# Minibinder design review: a Methanobrevibacter HEPN domain-containing protein

A lone proline marks this site on a HEPN domain-containing protein from Methanobrevibacter. It sits in a loop beside a helical face that mixes hydrophobic and charged side chains.

Target sequence: MEDIEEYEMGLPNGVGEAMLAHAIEKFDVKLEHSEFGPKLVGSYDELAKAKQFLADAIAERLKELEG

Starting binder, 94 residues: HSPEWEREEQNKIQFLIQIVASLILEKIMEAIKKGKLPPLSGERLTLSEVREKYGDPIEEARSEVKERIGELKQETFNEIMEGAVERLVEELNQ

Every structure and binding effect described here was computed, not measured.

In the starting model, the binder's first helix lay across the target's loop and helical face, with further contacts from its second and third helices and the loop between them. Each step made one mutation in the working design, the best binder up to that point.

## 1. R to Q at position 68

Predicted binding was weaker with R to Q at position 68, so arginine stayed. From the binder's second helix, it had rested against target Q52 and formed a salt bridge with D56. Neutral glutamine cannot supply that charge pairing, a plausible cost, although its own placement was uncertain.

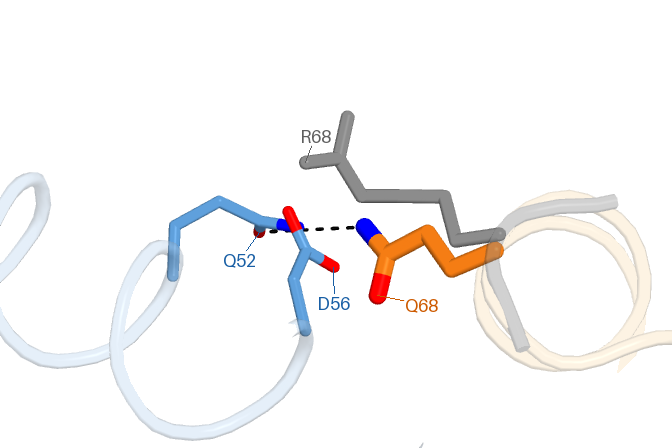
R to Q at position 68, with the old side chain gray, the new one orange, and target Q52 and D56 blue. Dashes in these pictures mark polar contacts in a single prediction; only those that persist from model to model count as bonds in the text.

## 2. I to Y at position 69

With I to Y at position 69, predicted affinity rose, and the mutation entered the working design. Isoleucine in this binder loop had touched only target A59. Tyrosine also covered A55 and D56 and hydrogen-bonded to Q52 and D56. Its broad ring and polar tip apparently outweighed a lost hydrogen bond between binder E26 and target Y44.

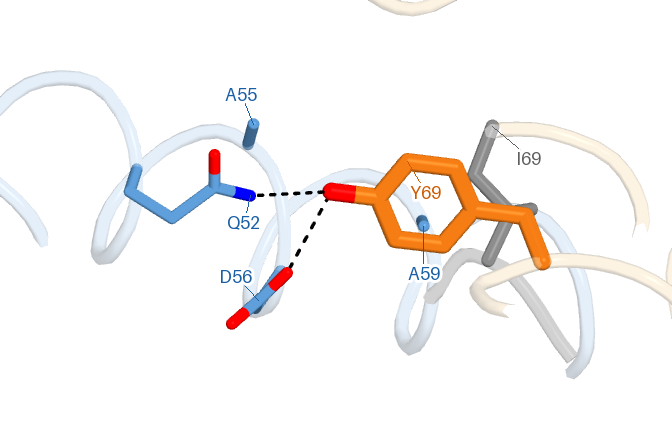
I to Y at position 69, with target Q52, A55, D56 and A59.

## 3. E to D at position 71

E to D at position 71 left predicted binding about the same and was not kept. Either acid in this binder loop made a salt bridge with target K63, whose flexible side chain could probably accommodate both lengths.

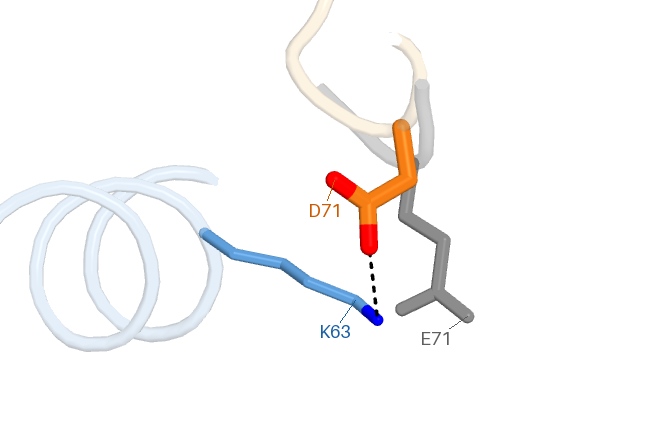
E to D at position 71, beside target K63.

## 4. T to Y at position 76

T to Y at position 76 scored about level with the working design, which retained threonine. In the binder's third helix, tyrosine traded a hydrogen bond to target E66 for packing against L62 and E66. Binder E8 lost its contacts with target R61 and L65, while binder E9 no longer sat near the like charge of target E66. These changes may have cancelled out.

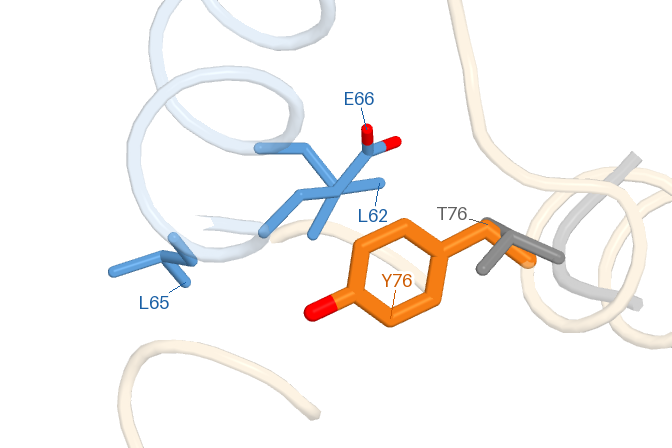
T to Y at position 76, with target L62, L65 and E66.

## 5. F to Y at position 15

Predicted affinity held steady after F to Y at position 15, and phenylalanine stayed. Both rings reached from the binder's first helix to target P12, V15, L54, A55 and I58. The added hydroxyl bonded to the backbone of target K51, perhaps only repaying the cost of removing it from water.

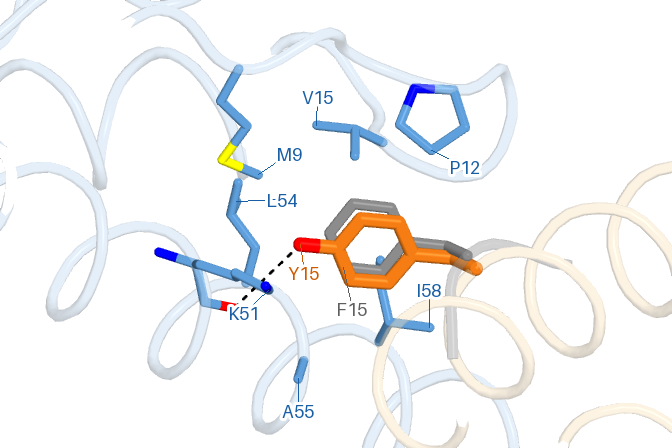
F to Y at position 15, among target P12, V15, K51, L54, A55 and I58.

## 6. I to Y at position 19

I to Y at position 19 was expected to give a stronger binder and was carried forward. This first-helix residue still lay against target K51 and A55, but now also hydrogen-bonded to Q52. Reaching a polar partner without giving up packing likely explained the gain.

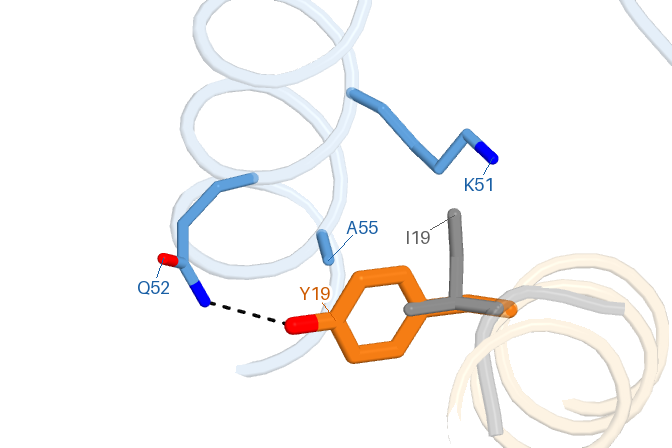
I to Y at position 19, with target K51, Q52 and A55.

## 7. R to Y at position 68

Predicted affinity fell sharply with R to Y at position 68, which was discarded. Tyrosine only grazed target Q52 and D56, and the salt bridge disappeared. Neighbouring binder Y69 also lost its contacts with target A55 and D56. That wider disruption may explain why the penalty was so large.

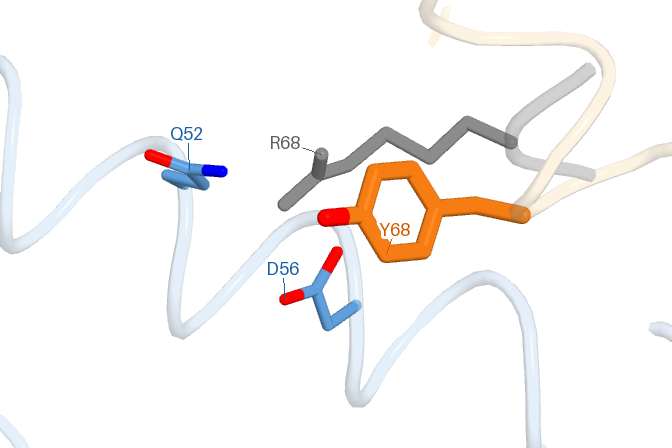
R to Y at position 68, beside target Q52 and D56.

## 8. E to A at position 9

E to A at position 9 made little difference to predicted binding and was not adopted. Glutamate on the binder's first helix had leaned against target L62, whereas alanine hardly reached L62 or L65. The charged side chain seemed to contribute little beside these leucines.

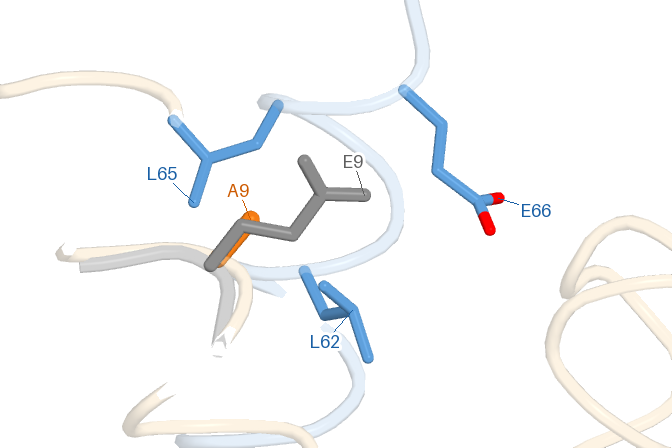
E to A at position 9, with target L62, L65 and E66.

## 9. W to K at position 5

After W to K at position 5, predicted affinity was essentially unchanged, so tryptophan remained. Near the start of the binder's first helix, lysine preserved the contact with target L65 and hydrogen-bonded to its backbone. A large ring appeared unnecessary there.

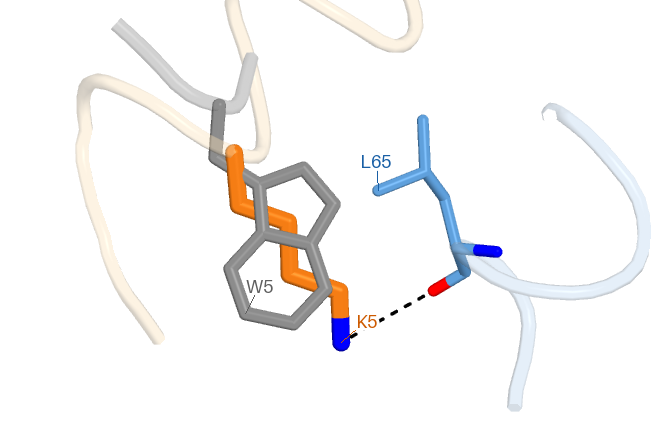
W to K at position 5, beside target L65.

## 10. Y to L at position 19

Y to L at position 19 scored far below the working design, and tyrosine was retained. Leucine still met target K51 and A55 but could not hydrogen-bond to Q52, and binder Q18 lost contact with target P12. Together with the earlier isoleucine, this suggested that aliphatic packing could not replace tyrosine's ring and hydroxyl.

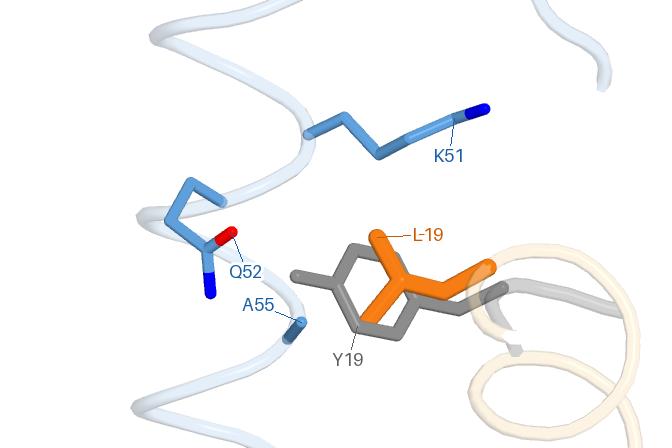
Y to L at position 19, with target K51, Q52 and A55.

## 11. Y to K at position 69

Predicted binding was much weaker with Y to K at position 69, so the mutation was dropped. Lysine touched target A55 and A59 and formed a salt bridge with D56, replacing tyrosine's packing and hydrogen bond there. With binder R68 already paired to that aspartate, another positive charge was probably poor compensation for the ring.

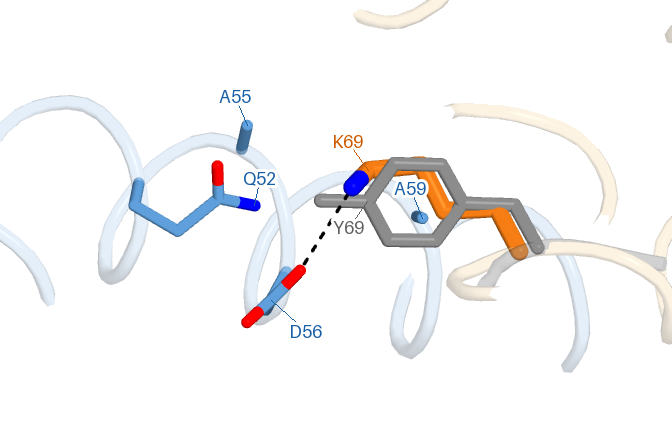
Y to K at position 69, with target Q52, A55, D56 and A59.

## 12. E to M at position 9

E to M at position 9 scored above the working design and was kept. Methionine lay against both target L62 and L65, where glutamate had met only L62. Since alanine had removed the charge without benefit, the gain likely came from added hydrophobic contact.

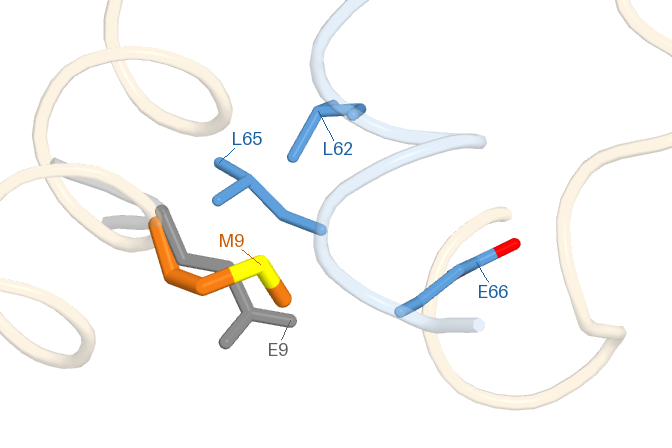
E to M at position 9, with target L62, L65 and E66.

## 13. L to F at position 16

Predicted affinity fell with L to F at position 16, and leucine stayed in the first helix. Phenylalanine kept the contacts with target A55, I58 and A59 and added L62, but binder I13 lost its own contact with L62. The larger ring may have crowded an already well-filled space.

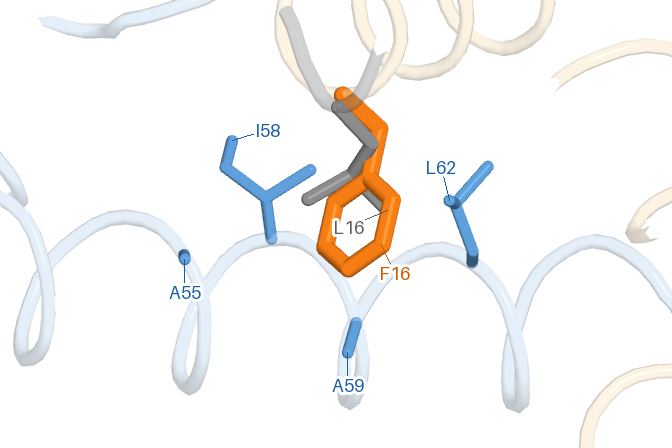
L to F at position 16, among target A55, I58, A59 and L62.

## 14. E to Y at position 8

E to Y at position 8 was expected to make a weaker binder and was set aside. This first-helix residue still touched target L65 but gave up its salt bridge with R61, the likeliest cost. Binder W5 also lost its hydrogen bond to the backbone of target L65.

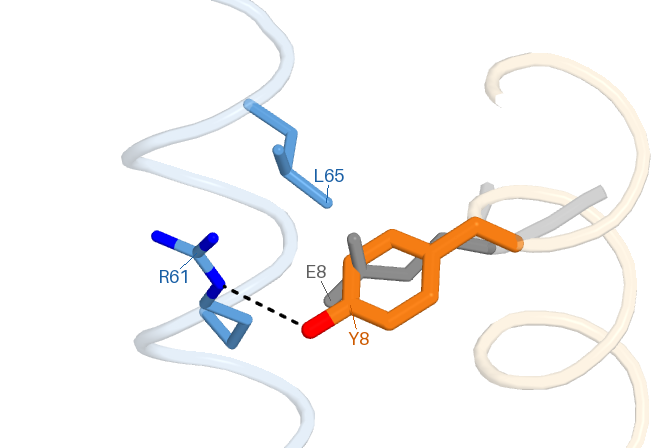
E to Y at position 8, beside target R61 and L65.

## 15. N to G at position 11

Predicted binding was stronger after N to G at position 11, which joined the working design. Asparagine had rested against target N13, while glycine scarcely brushed that loop. Binder K12 stopped packing against target G14 but reached M19 and bonded to the V15 backbone. Binder Q18 gained a hydrogen bond to the backbone of target G10. Glycine usually destabilizes helices, but here removing a side chain may have let the first helix settle better against the target.

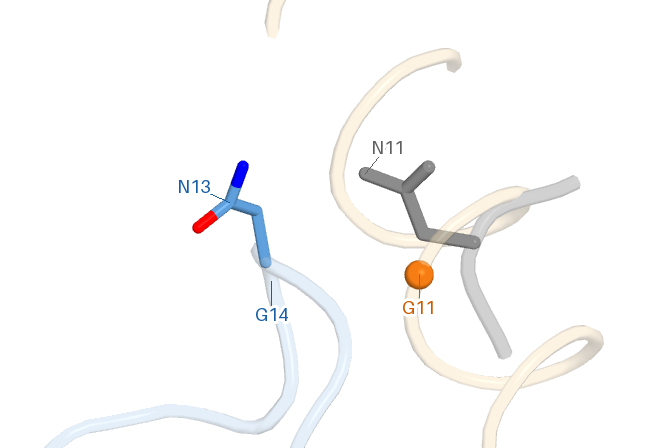
N to G at position 11, beside target N13 and G14.

## 16. F to L at position 15

With F to L at position 15, predicted affinity fell steeply, so phenylalanine remained. Leucine kept target P12, V15 and I58 and added G14, but lost L11, L54 and A55. Binder K12 also lost its contacts with target V15 and M19. As tyrosine had been tolerated, an aromatic ring seemed necessary to span the target's loop and helix.

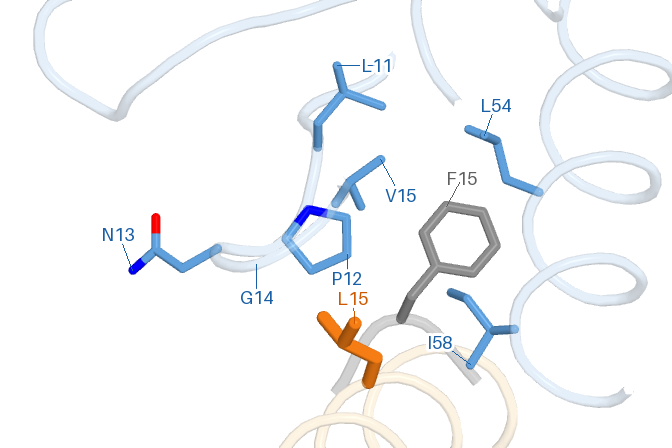
F to L at position 15, among target L11, P12, G14, V15, L54 and I58.

## 17. K to L at position 12

K to L at position 12 left predicted affinity about where it was, and lysine stayed. Leucine at this first-helix position gave up hydrogen bonds to the target backbone at G14 and V15, along with the M19 contact. It retained target I58, R61 and L62 and nestled against V15, so hydrophobic contact may have offset the polar losses.

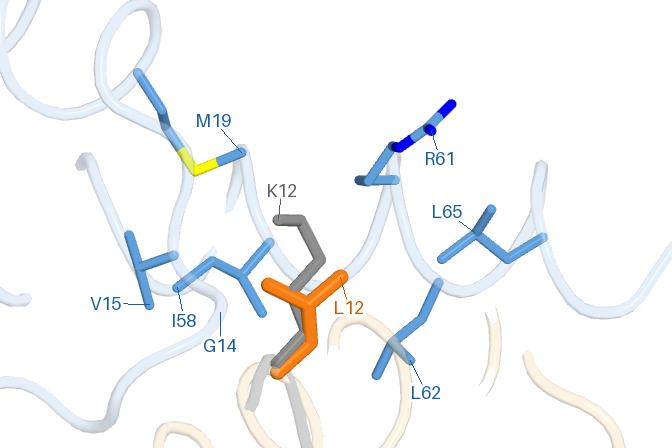
K to L at position 12, among target G14, V15, M19, I58, R61 and L62.

## The final design and what the target favors

The best design came from step 15. It combined I to Y at positions 69 and 19, E to M at position 9, and N to G at position 11. Its predicted binding was far stronger than the starting design's, and its interface was modelled with confidence.

Final sequence: HSPEWEREMQGKIQFLIQYVASLILEKIMEAIKKGKLPPLSGERLTLSEVREKYGDPIEEARSEVKERYGELKQETFNEIMEGAVERLVEELNQ

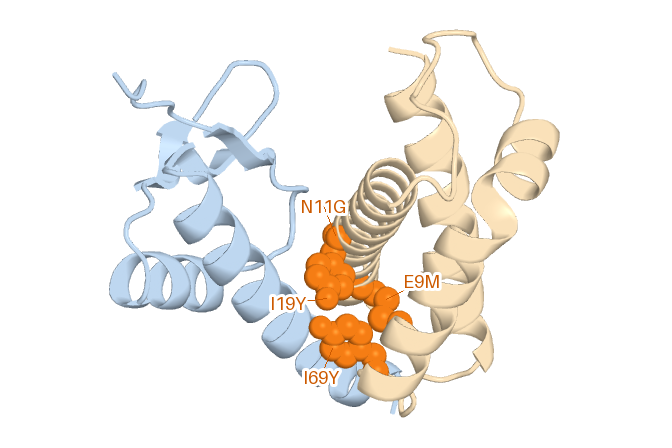
The final complex, with the target pale blue, the binder pale orange, and side chains that differ from the start as orange spheres.

The predictions favored an aromatic ring at binder position 15, between the target's P12 loop and helical face, and tyrosines at 19 and 69 that combined packing around target A55 with hydrogen bonds to Q52 or D56. They also favored binder R68 opposite target D56, and binder E8 opposite target R61. Methionine at position 9 suited target L62 and L65, and glycine at 11 appeared to leave room for the target loop. Binder positions 5, 12, 71 and 76 each tolerated the one alternative tried.

The predictions argued against leucine at binder positions 15 and 19, lysine at 69, phenylalanine at 16, and giving up the salt bridges at 8 and 68.